# Substitutions in a nanobody directed at a pyridoxamine 5'-phosphate oxidase family protein

Target, a Bacillota protein of this family (possibly a single domain of it): MNAEKCLQILREIKDVAFATVDESGKPQIRIIDIMLVDSEKLYFCTARGKSFYHQLMKGSNVAITGMNKDYQMIRLNGKAHKLDEQKVWIDRIFKENPSMNNVYPNDSRYVLEAFCIDNGEVEFF

Starting nanobody: EVQLVESGGGVVQPGGSLRLSCVASRIIFDLYIMAWYRQTPGNQRDWLATITEGKFEVYADSVKGRFTVSRDNAKNTVYLQMNSLRPEDTALYYCRDNEGLYWGQGTLVTVSS

A model of the two together, with the target as the first chain:
């Protein structure tokens, strides 16, 4: 199973457990939706002001896991970085995920910022 | 469980002002993105404004310049200051935790002569 296929499985699962480490070294976890997978890169977004956002901006190591309906599991370890050209990436994310418009209508989408994981290790089980 | 309680609605003449409040009593996660909506009978809820915990504000074109969203994070309260009110602003006004599943009961604003 190559990396792109593993990331596409995470995209199909969509809502994954996403772990970070805070400044005191304590693990933190929440459910995050995978918004896009393209060219071995995994894309997601979160709002400014959240502890998750703060931890990402501090360079936290991250871990992601998800399980599909066939009990196949993916584990990803790496780091995320905030993308340049935020308006472009947020608009693309919303185009690929139209249901987001129900939660973030119109310009309210721009409270979110887009991030990418493009370097890390992935395992399939 | 999350409980959102809107208040401050009432009857006001065109050109008047009202200040709505939304108090959140309990949050499953956090209260980082709060939004105001309104609804007229027979129509879907319309988004008006969004504010983050860091006080970044975004507005719908229909209310930009007339409405101001604000928040007091220590009180878990979000406000909507409505100025230059028009008859078409008559609606039931709701606040929402933007990532939550719950709506309040709303507060009614009536703008009429």
């Amino acid at each position: 199973m190559n990396a792109e296929k593993c990331l596409q499985i995470l995209r199909e699962i969509k809502d994954v457990a996403f772990a970070t480490v805070d400044e005191s070294g304590k693990p933190q976890i929440r459910i995050i939706d995978i918004m896009l997978v393209d060219s071995e890169k995994l894309y997601f977004c979160t709002a400014r002001g959240k502890s998750f956002y703060h931890q990402l901006m501090k360079g936290s190591n991250v871990a992601i896991t998800g399980m599909n309906k066939d009990y196949q599991m993916i584990r990803l370890n790496g780091k995320a970085h905030k993308l340049d050209e935020q308006k472009v990436w947020i608009d693309r994310i919303f185009k690929e995920n139209p249901s987001m418009n129900n939660v973030y209508p119109n310009d309210s989408r721009y409270v979110l910022e887009a991030f990418c994981i493009d370097n890390g290790e992935v395992e399939f089980f | 469980e999350v409980q959102l309680v809107e208040s401050g609605g009432g009857v006001v003449q065109p050109g008047g002002s009202l200040r709505l409040s939304c108090v959140a009593s309990r949050i499953i996660f956090d209260l980082y993105i709060m939004a105001w909506y309104r609804q007229t009978p027979g129509n879907q809820r319309d988004w008006l404004a969004t504010i983050t915990e860091g006080k970044f504000e975004v507005y719908a074109d229909s209310v930009k310049g007339r409405f101001t969203v604000s928040r007091d994070n220590a009180k878990n309260t979000v406000y909507l200051q409505m100025n230059s009110l028009r008859p078409e602003d008559t609606a039931l006004y709701y606040c929402r935790d933007n990532e939550g599943l719950y709506w309040g009961q709303g507060t009614l604003v009536t703008v009429s002569s």

The site combines the target's strand residue Ala47, the basic Arg48–Gly49–Lys50 loop and helical Ser51 with a stretch of loop and helix from Asn102 to Leu112. Residues are numbered sequentially along each chain, without an antibody numbering scheme.

In the starting nanobody, CDR1 places Tyr32 against target Lys50 and Ile33 against target Ala47 and Tyr104. From CDR2, Thr52, Phe56 and Val58 gather around target Val111, while framework Trp47 lies along target Pro105 to Ser108. In CDR3, Asn98 hydrogen-bonds to the backbone of target Val103, and Glu99 forms a salt bridge with target Lys50.

All structures, and all gains or losses in binding, are computed rather than measured. Each candidate is made from, and compared with, the baseline: the best design so far.

## Leu31Asp and Tyr32Thr

Applied to the starting nanobody, Leu31Asp and Tyr32Thr are predicted to benefit binding. Leu31 has no lasting contact, whereas Asp31 lies against target Lys50 and hydrogen-bonds to target Ser51 and its backbone. Thr32 gives up the tyrosine's contact with that lysine, which binder Ile33 now reaches. A carboxylate plausibly suits this polar, basic edge, although the two substitutions cannot be credited separately. Both enter the baseline.

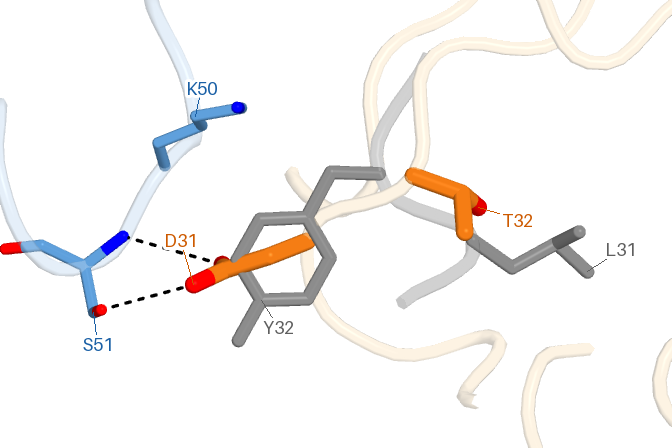
Leu31Asp and Tyr32Thr near target Lys50 and Ser51, with old side chains in gray, new ones in orange and target residues in blue. Here and below, any dashes link polar atoms that lie close in one sampled model; only those that persist from model to model count as bonds in the text.

## Ile33Leu

The predicted affinity with Ile33Leu roughly equals that of the baseline. Leucine meets the same target residues as isoleucine: Ala47, Lys50 and Tyr104. With size and hydrophobicity conserved, moving the branch point apparently matters little. Ile33 stays.

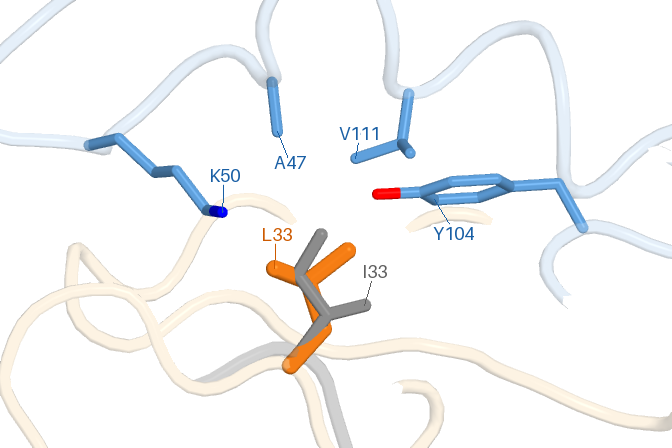
Ile33Leu with target Ala47, Lys50, Tyr104 and Val111.

## Asp31Asn and Thr52Asn

For Asp31Asn with Thr52Asn, the prediction is a large loss in affinity. In the baseline, Asp31 bonds to target Ser51, while Thr52 touches target Arg48 and Val111 and hydrogen-bonds to the arginine's backbone. The candidate has no reliable modelled pose, so its contacts cannot explain the loss. It removes a charge and sets a polar amide beside a hydrophobic residue, and either could matter. Neither substitution is kept.

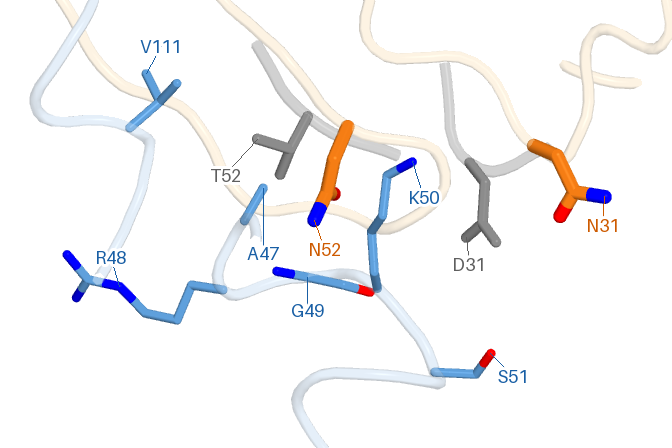
Asp31Asn and Thr52Asn with target Ala47 to Ser51 and Val111.

## Phe56Tyr

In the modelled complex, Phe56Tyr is an affinity-neutral change. The ring still rests against target Arg48 and Val111, and tyrosine adds a hydrogen bond to the arginine. Such a bond may do little more than replace bonds to water. The baseline retains Phe56.

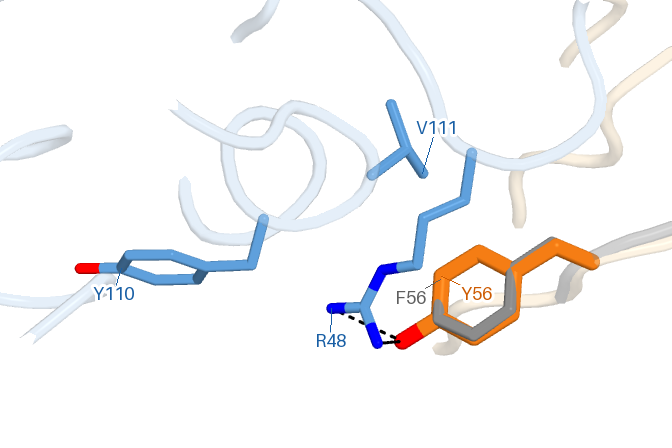
Phe56Tyr beside target Arg48, Tyr110 and Val111.

## Thr52Tyr and Phe56Tyr

When Thr52Tyr and Phe56Tyr are introduced together, predicted binding declines. Both original residues contact target Arg48 and Val111, but the candidate cannot be placed with confidence. Since Tyr56 alone is tolerated, suspicion falls on Tyr52, whose ring may not fit the space that threonine occupies. The pair is discarded.

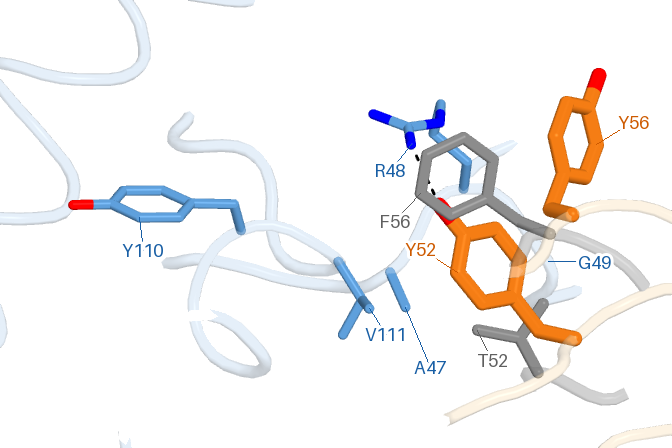
Thr52Tyr and Phe56Tyr with target Ala47, Arg48, Gly49, Tyr110 and Val111.

## Asp31Ser

With Asp31Ser, the complex is expected to remain about as strong as before. Serine loses the hydrogen bonds to target Ser51 and only grazes target Lys50, and binder Ile33 leaves target Ala47. Binder Glu53, however, gains a salt bridge to the lysine, which may compensate. Aspartate appears replaceable here, but it remains in the baseline.

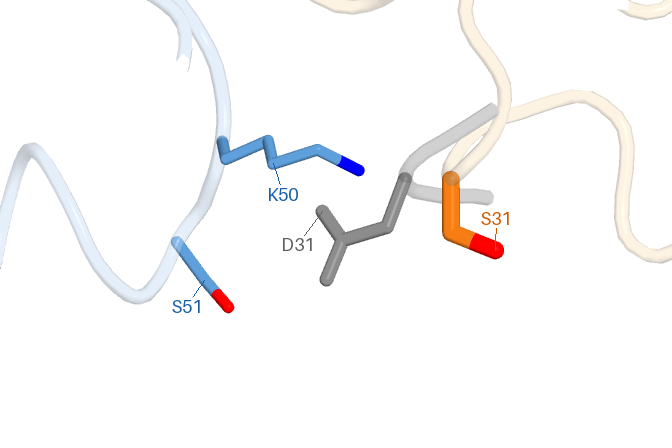
Asp31Ser near target Lys50 and Ser51.

## Gly54Asp

Applied to the baseline, Gly54Asp is predicted to favor binding. Glycine scarcely reaches target Gly49, whereas aspartate settles against it. Binder Glu53 also gains contact with target Gly49 and Lys50, and Asp31 gains a backbone-mediated hydrogen bond to the lysine. Closer contact with this basic loop seems to outweigh the loss of Thr52's hydrogen bond and of framework Tyr37's contact with target Pro105. Asp54 is carried forward.

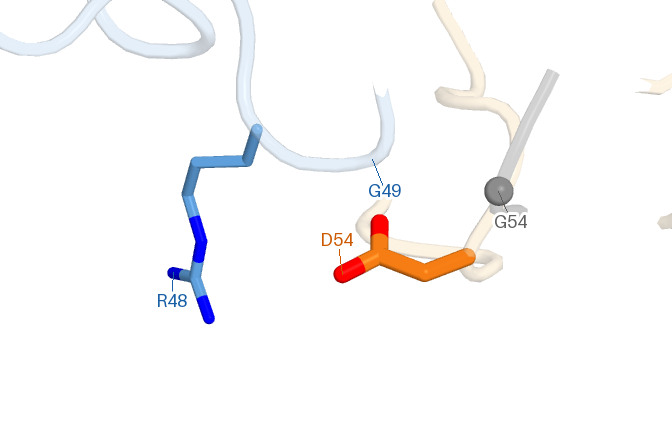
Gly54Asp beside target Arg48 and Gly49.

## Asp54Trp

The computed affinity with Asp54Trp trails far behind that of the baseline. Aspartate sits against target Gly49, but no dependable pose emerges with tryptophan. Excess bulk against the loop is a possible cause, though there are no contacts to confirm it. Asp54 stays.

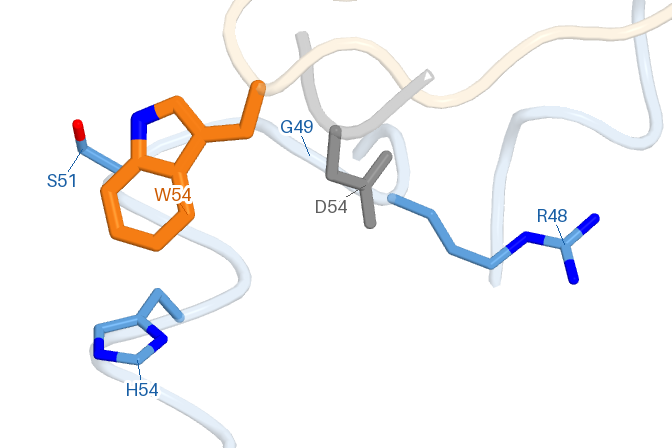
Asp54Trp with the target's Arg48, Gly49, Ser51 and His54.

## Glu53Ala

The forecast for Glu53Ala is a large gain in affinity. Glutamate contacts target Gly49 and forms a salt bridge with target Lys50, while alanine keeps only the glycine contact. Binder Asp54 now reaches target Arg48 and Tyr37 regains target Pro105, although Asp31 loses its bond to the side chain of target Ser51.

A short side chain may let CDR2 seat more closely. The salt bridge may also have been worth little, since binder Asp31 and Glu99 already lie near the same lysine. Ala53 joins the baseline.

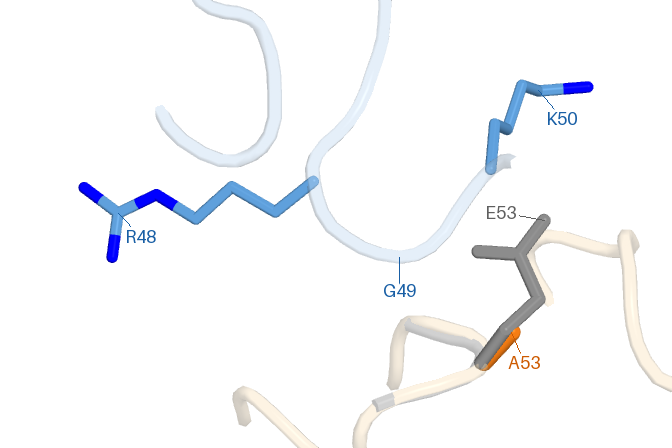
Glu53Ala against target Arg48, Gly49 and Lys50.

## Asp31Lys

For the modelled complex, Asp31Lys is an affinity-reducing change. Aspartate's contact with target Lys50 and its bond to the backbone of target Ser51 disappear, and lysine finds no stable partner. Binder Ile33 also loses target Lys50. Because neutral serine was tolerated, repulsion between the two lysines is a likelier cause than the missing negative charge alone. Asp31 is retained.

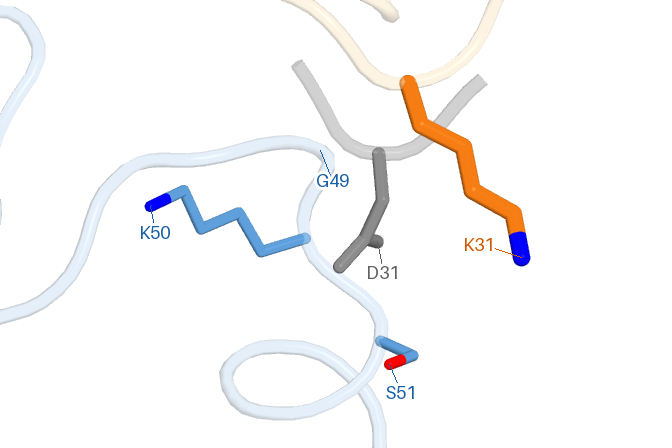
Asp31Lys near target Gly49, Lys50 and Ser51.

## Ile33Val and Thr52Ala

When Ile33Val and Thr52Ala enter the baseline, predicted binding improves. Valine only brushes target Ala47, Lys50 and Tyr104, which isoleucine contacts firmly. Ala52 keeps threonine's contact with target Val111 and adds target Arg48. That arginine now forms a backbone-to-backbone hydrogen bond with binder Ala53 and a salt bridge with binder Asp54.

Trimming the side chains appears to let CDR2 close on the target loop, though neither substitution is tested alone. Both are adopted.

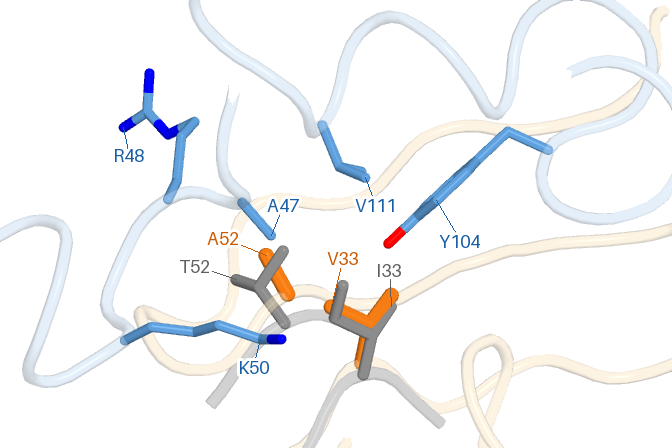
Ile33Val and Thr52Ala with target Ala47, Arg48, Lys50, Tyr104 and Val111.

## Val33Tyr

Owing to Val33Tyr, the modelled complex weakens greatly. Where valine touches lightly, tyrosine presses against target Ala47, Tyr104 and Val111 and hydrogen-bonds to Tyr104. Yet binder Ala52 and Phe56 lose target Val111, and Asn98 loses its bond to the backbone of target Val103. The ring seems to act as a wedge, gaining contacts at its neighbors' expense. Val33 stays.

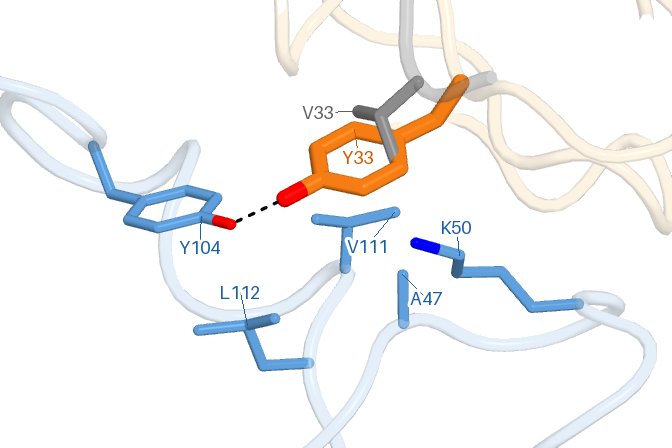
Val33Tyr among target Ala47, Lys50, Tyr104, Val111 and Leu112.

## Ala53Phe and Phe56Leu

Applied together, Ala53Phe and Phe56Leu are predicted to be strongly detrimental. Phe53 still touches target Gly49 but lacks alanine's backbone hydrogen bond with target Arg48. Leu56 meets target Arg48 and Val111 as phenylalanine does, though with less surface. Bulk at 53 may displace the backbone, but the loss of the ring at 56 could also contribute. The baseline is unchanged.

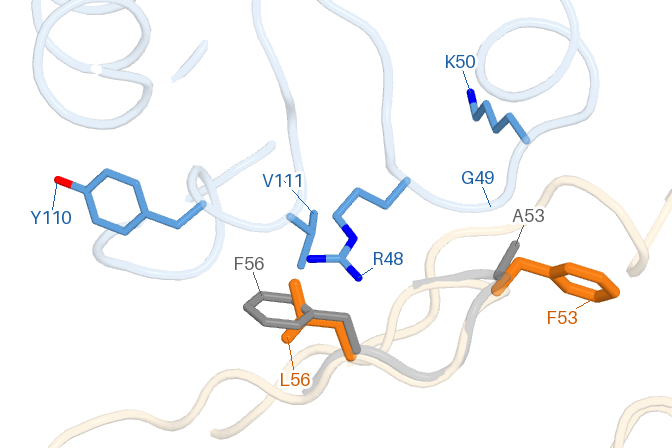
Ala53Phe and Phe56Leu with target Arg48 to Lys50, Tyr110 and Val111.

## Ala52Trp and Asp54Asn

The affinity predicted for Ala52Trp with Asp54Asn falls far below that of the baseline. No trustworthy pose is found, so the explanation rests on chemistry. Tryptophan is probably too large for alanine's place between target Arg48 and Val111, and asparagine cannot reproduce aspartate's salt bridge to the arginine. Neither is retained.

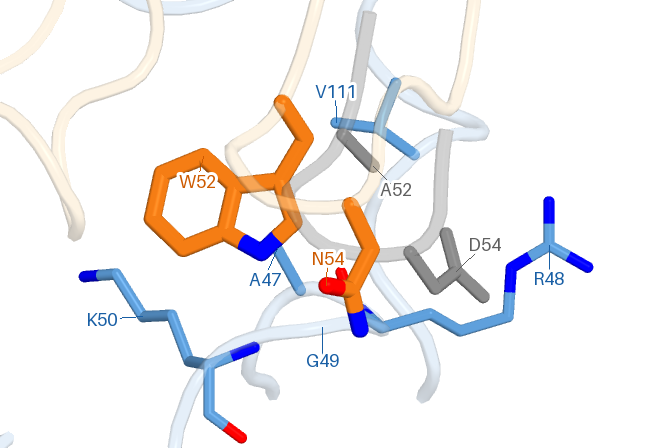
Ala52Trp and Asp54Asn with target Ala47 to Lys50 and Val111.

## Ala52Val and Glu99Tyr

Ala52Val with Glu99Tyr probably brings a large loss in affinity, by the computed comparison. Val52 keeps target Val111 but trades target Arg48 for Ala47 and Gly49, and the arginine loses its backbone bond with binder Ala53 and its packing with binder Asp54. Tyr99 makes no persistent contact, forfeiting glutamate's salt bridge to target Lys50 and hydrogen bond to target Tyr104. With both CDR2 and CDR3 disturbed, the loss cannot be apportioned. The candidate is set aside.

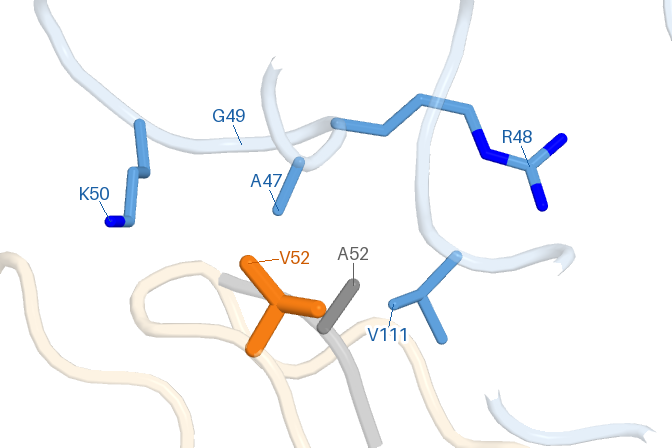
Ala52Val with target Ala47 to Lys50 and Val111.

## Asp54Trp and Phe56Trp

In the modelled complex, Asp54Trp with Phe56Trp is a strongly affinity-reducing change. Trp54 loses aspartate's hold on target Arg48 and Gly49, and Trp56 keeps the arginine but loses target Val111. Binder Ala52's contact with the arginine and Ala53's backbone bond also vanish. Trp54 was already costly alone, so this result says little about Trp56. Both are dropped.

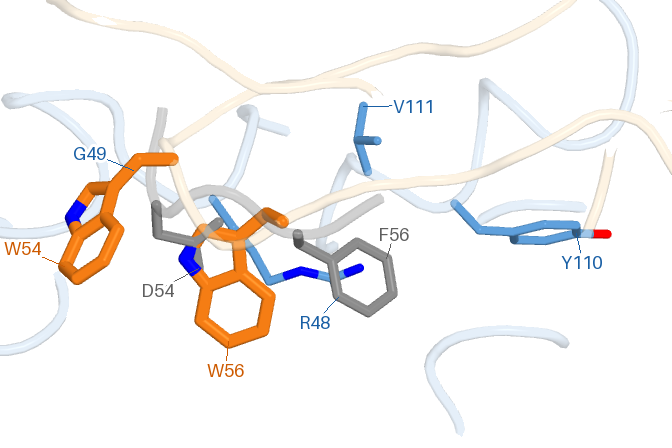
Asp54Trp and Phe56Trp beside target Arg48, Gly49, Tyr110 and Val111.

## Asp31Leu and Ala52Thr

When Asp31Leu and Ala52Thr restore two starting residues, predicted binding declines sharply. Leu31 touches target Ser51 but cannot replace aspartate's hydrogen bond, and it loses target Lys50. Thr52 meets target Arg48 and Val111 as alanine does, yet binder Ala53's backbone bond disappears, as it does in the Val52 candidate. A branched side chain at 52 may hold the backbones apart, although Leu31 could share responsibility. The baseline stands.

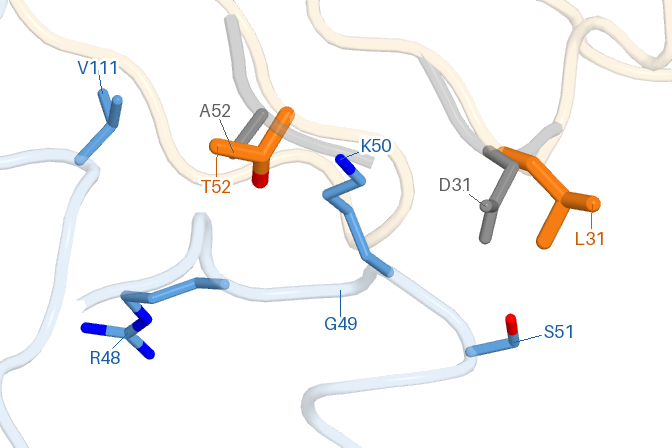
Asp31Leu and Ala52Thr with target Arg48 to Ser51 and Val111.

## Asn98Asp

With Asn98Asp, the complex is predicted to hold at about the same strength. Aspartate exchanges asparagine's bond to the backbone of target Val103 for a salt bridge with target Lys50 and a hydrogen bond to target Tyr104. Meanwhile, binder Glu99 loses its own contacts with that tyrosine. The neighboring carboxylates seem to compete for partners, leaving no net gain. Asn98 stays.

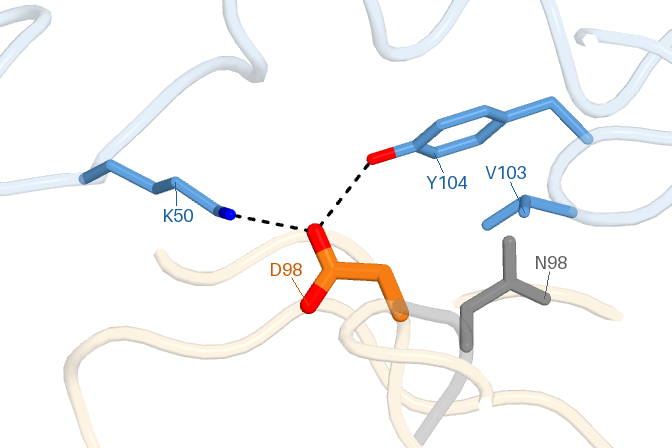
Asn98Asp near target Lys50, Val103 and Tyr104.

## Asp31Asn and Arg96Tyr

Applied to the baseline, Asp31Asn and Arg96Tyr are predicted to be neutral for binding. Asn31 preserves the contact with target Lys50 and the bond to the backbone of target Ser51, suggesting that charge is dispensable here. This also points tentatively to Asn52 as the problem in the earlier double-asparagine candidate. Position 96 in CDR3 stays peripheral, with arginine skimming target Asn102 and tyrosine skimming target Val103. Neither substitution is adopted.

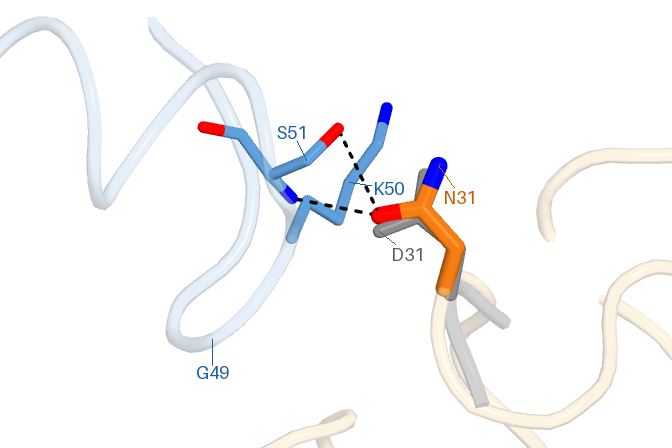
Asp31Asn near target Gly49, Lys50 and Ser51.

## The resulting design

The best design overall carries Leu31Asp, Tyr32Thr, Ile33Val, Thr52Ala, Glu53Ala and Gly54Asp. It is predicted to bind far better than the starting nanobody, with a confidently modelled interface.

Final sequence: EVQLVESGGGVVQPGGSLRLSCVASRIIFDDTVMAWYRQTPGNQRDWLATIAADKFEVYADSVKGRFTVSRDNAKNTVYLQMNSLRPEDTALYYCRDNEGLYWGQGTLVTVSS

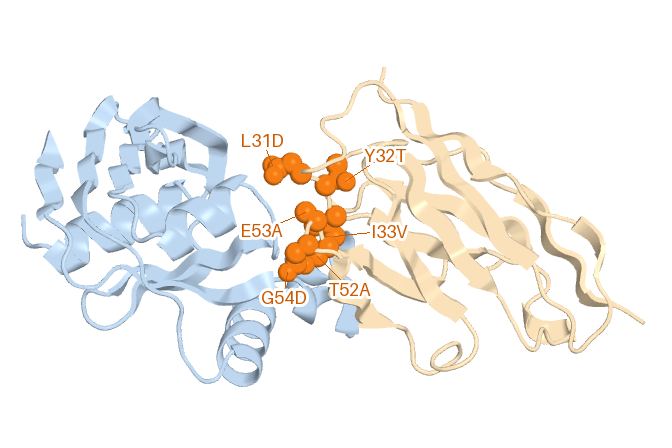
The whole final complex, with the target in pale blue, the binder in pale orange and side chains that differ from the start as orange spheres.

## What the target asks of a binder

The predictions favor a compact CDR2 against the target's Arg48–Gly49–Lys50 loop. Alanines at binder positions 52 and 53 accompany a backbone hydrogen bond to target Arg48, and Asp54 pairs with its charge. Phenylalanine or tyrosine at 56 covers that arginine and target Val111.

Near target Lys50 and Ser51, binder position 31 suits a small polar residue such as aspartate, serine or asparagine. Position 33 suits a modest aliphatic one. In CDR3, Asn98 and Glu99 engage target Val103, Tyr104 and Lys50.

Binder Tyr37, Trp47, Thr50 and Val58 cover target Pro105 to Ser108 and Val111, but their preferences are untested. So is the effect of binder Asp61, which lies near the like charge of target Asp107.

The predictions disfavor lysine at binder position 31, tyrosine at 33 and tryptophan at 54. Less directly, they argue against bulk at 52 and 53 and against giving up Glu99. An extra hydrogen bond or salt bridge is no guarantee of a predicted gain, particularly when the side chain that supplies it displaces its neighbors.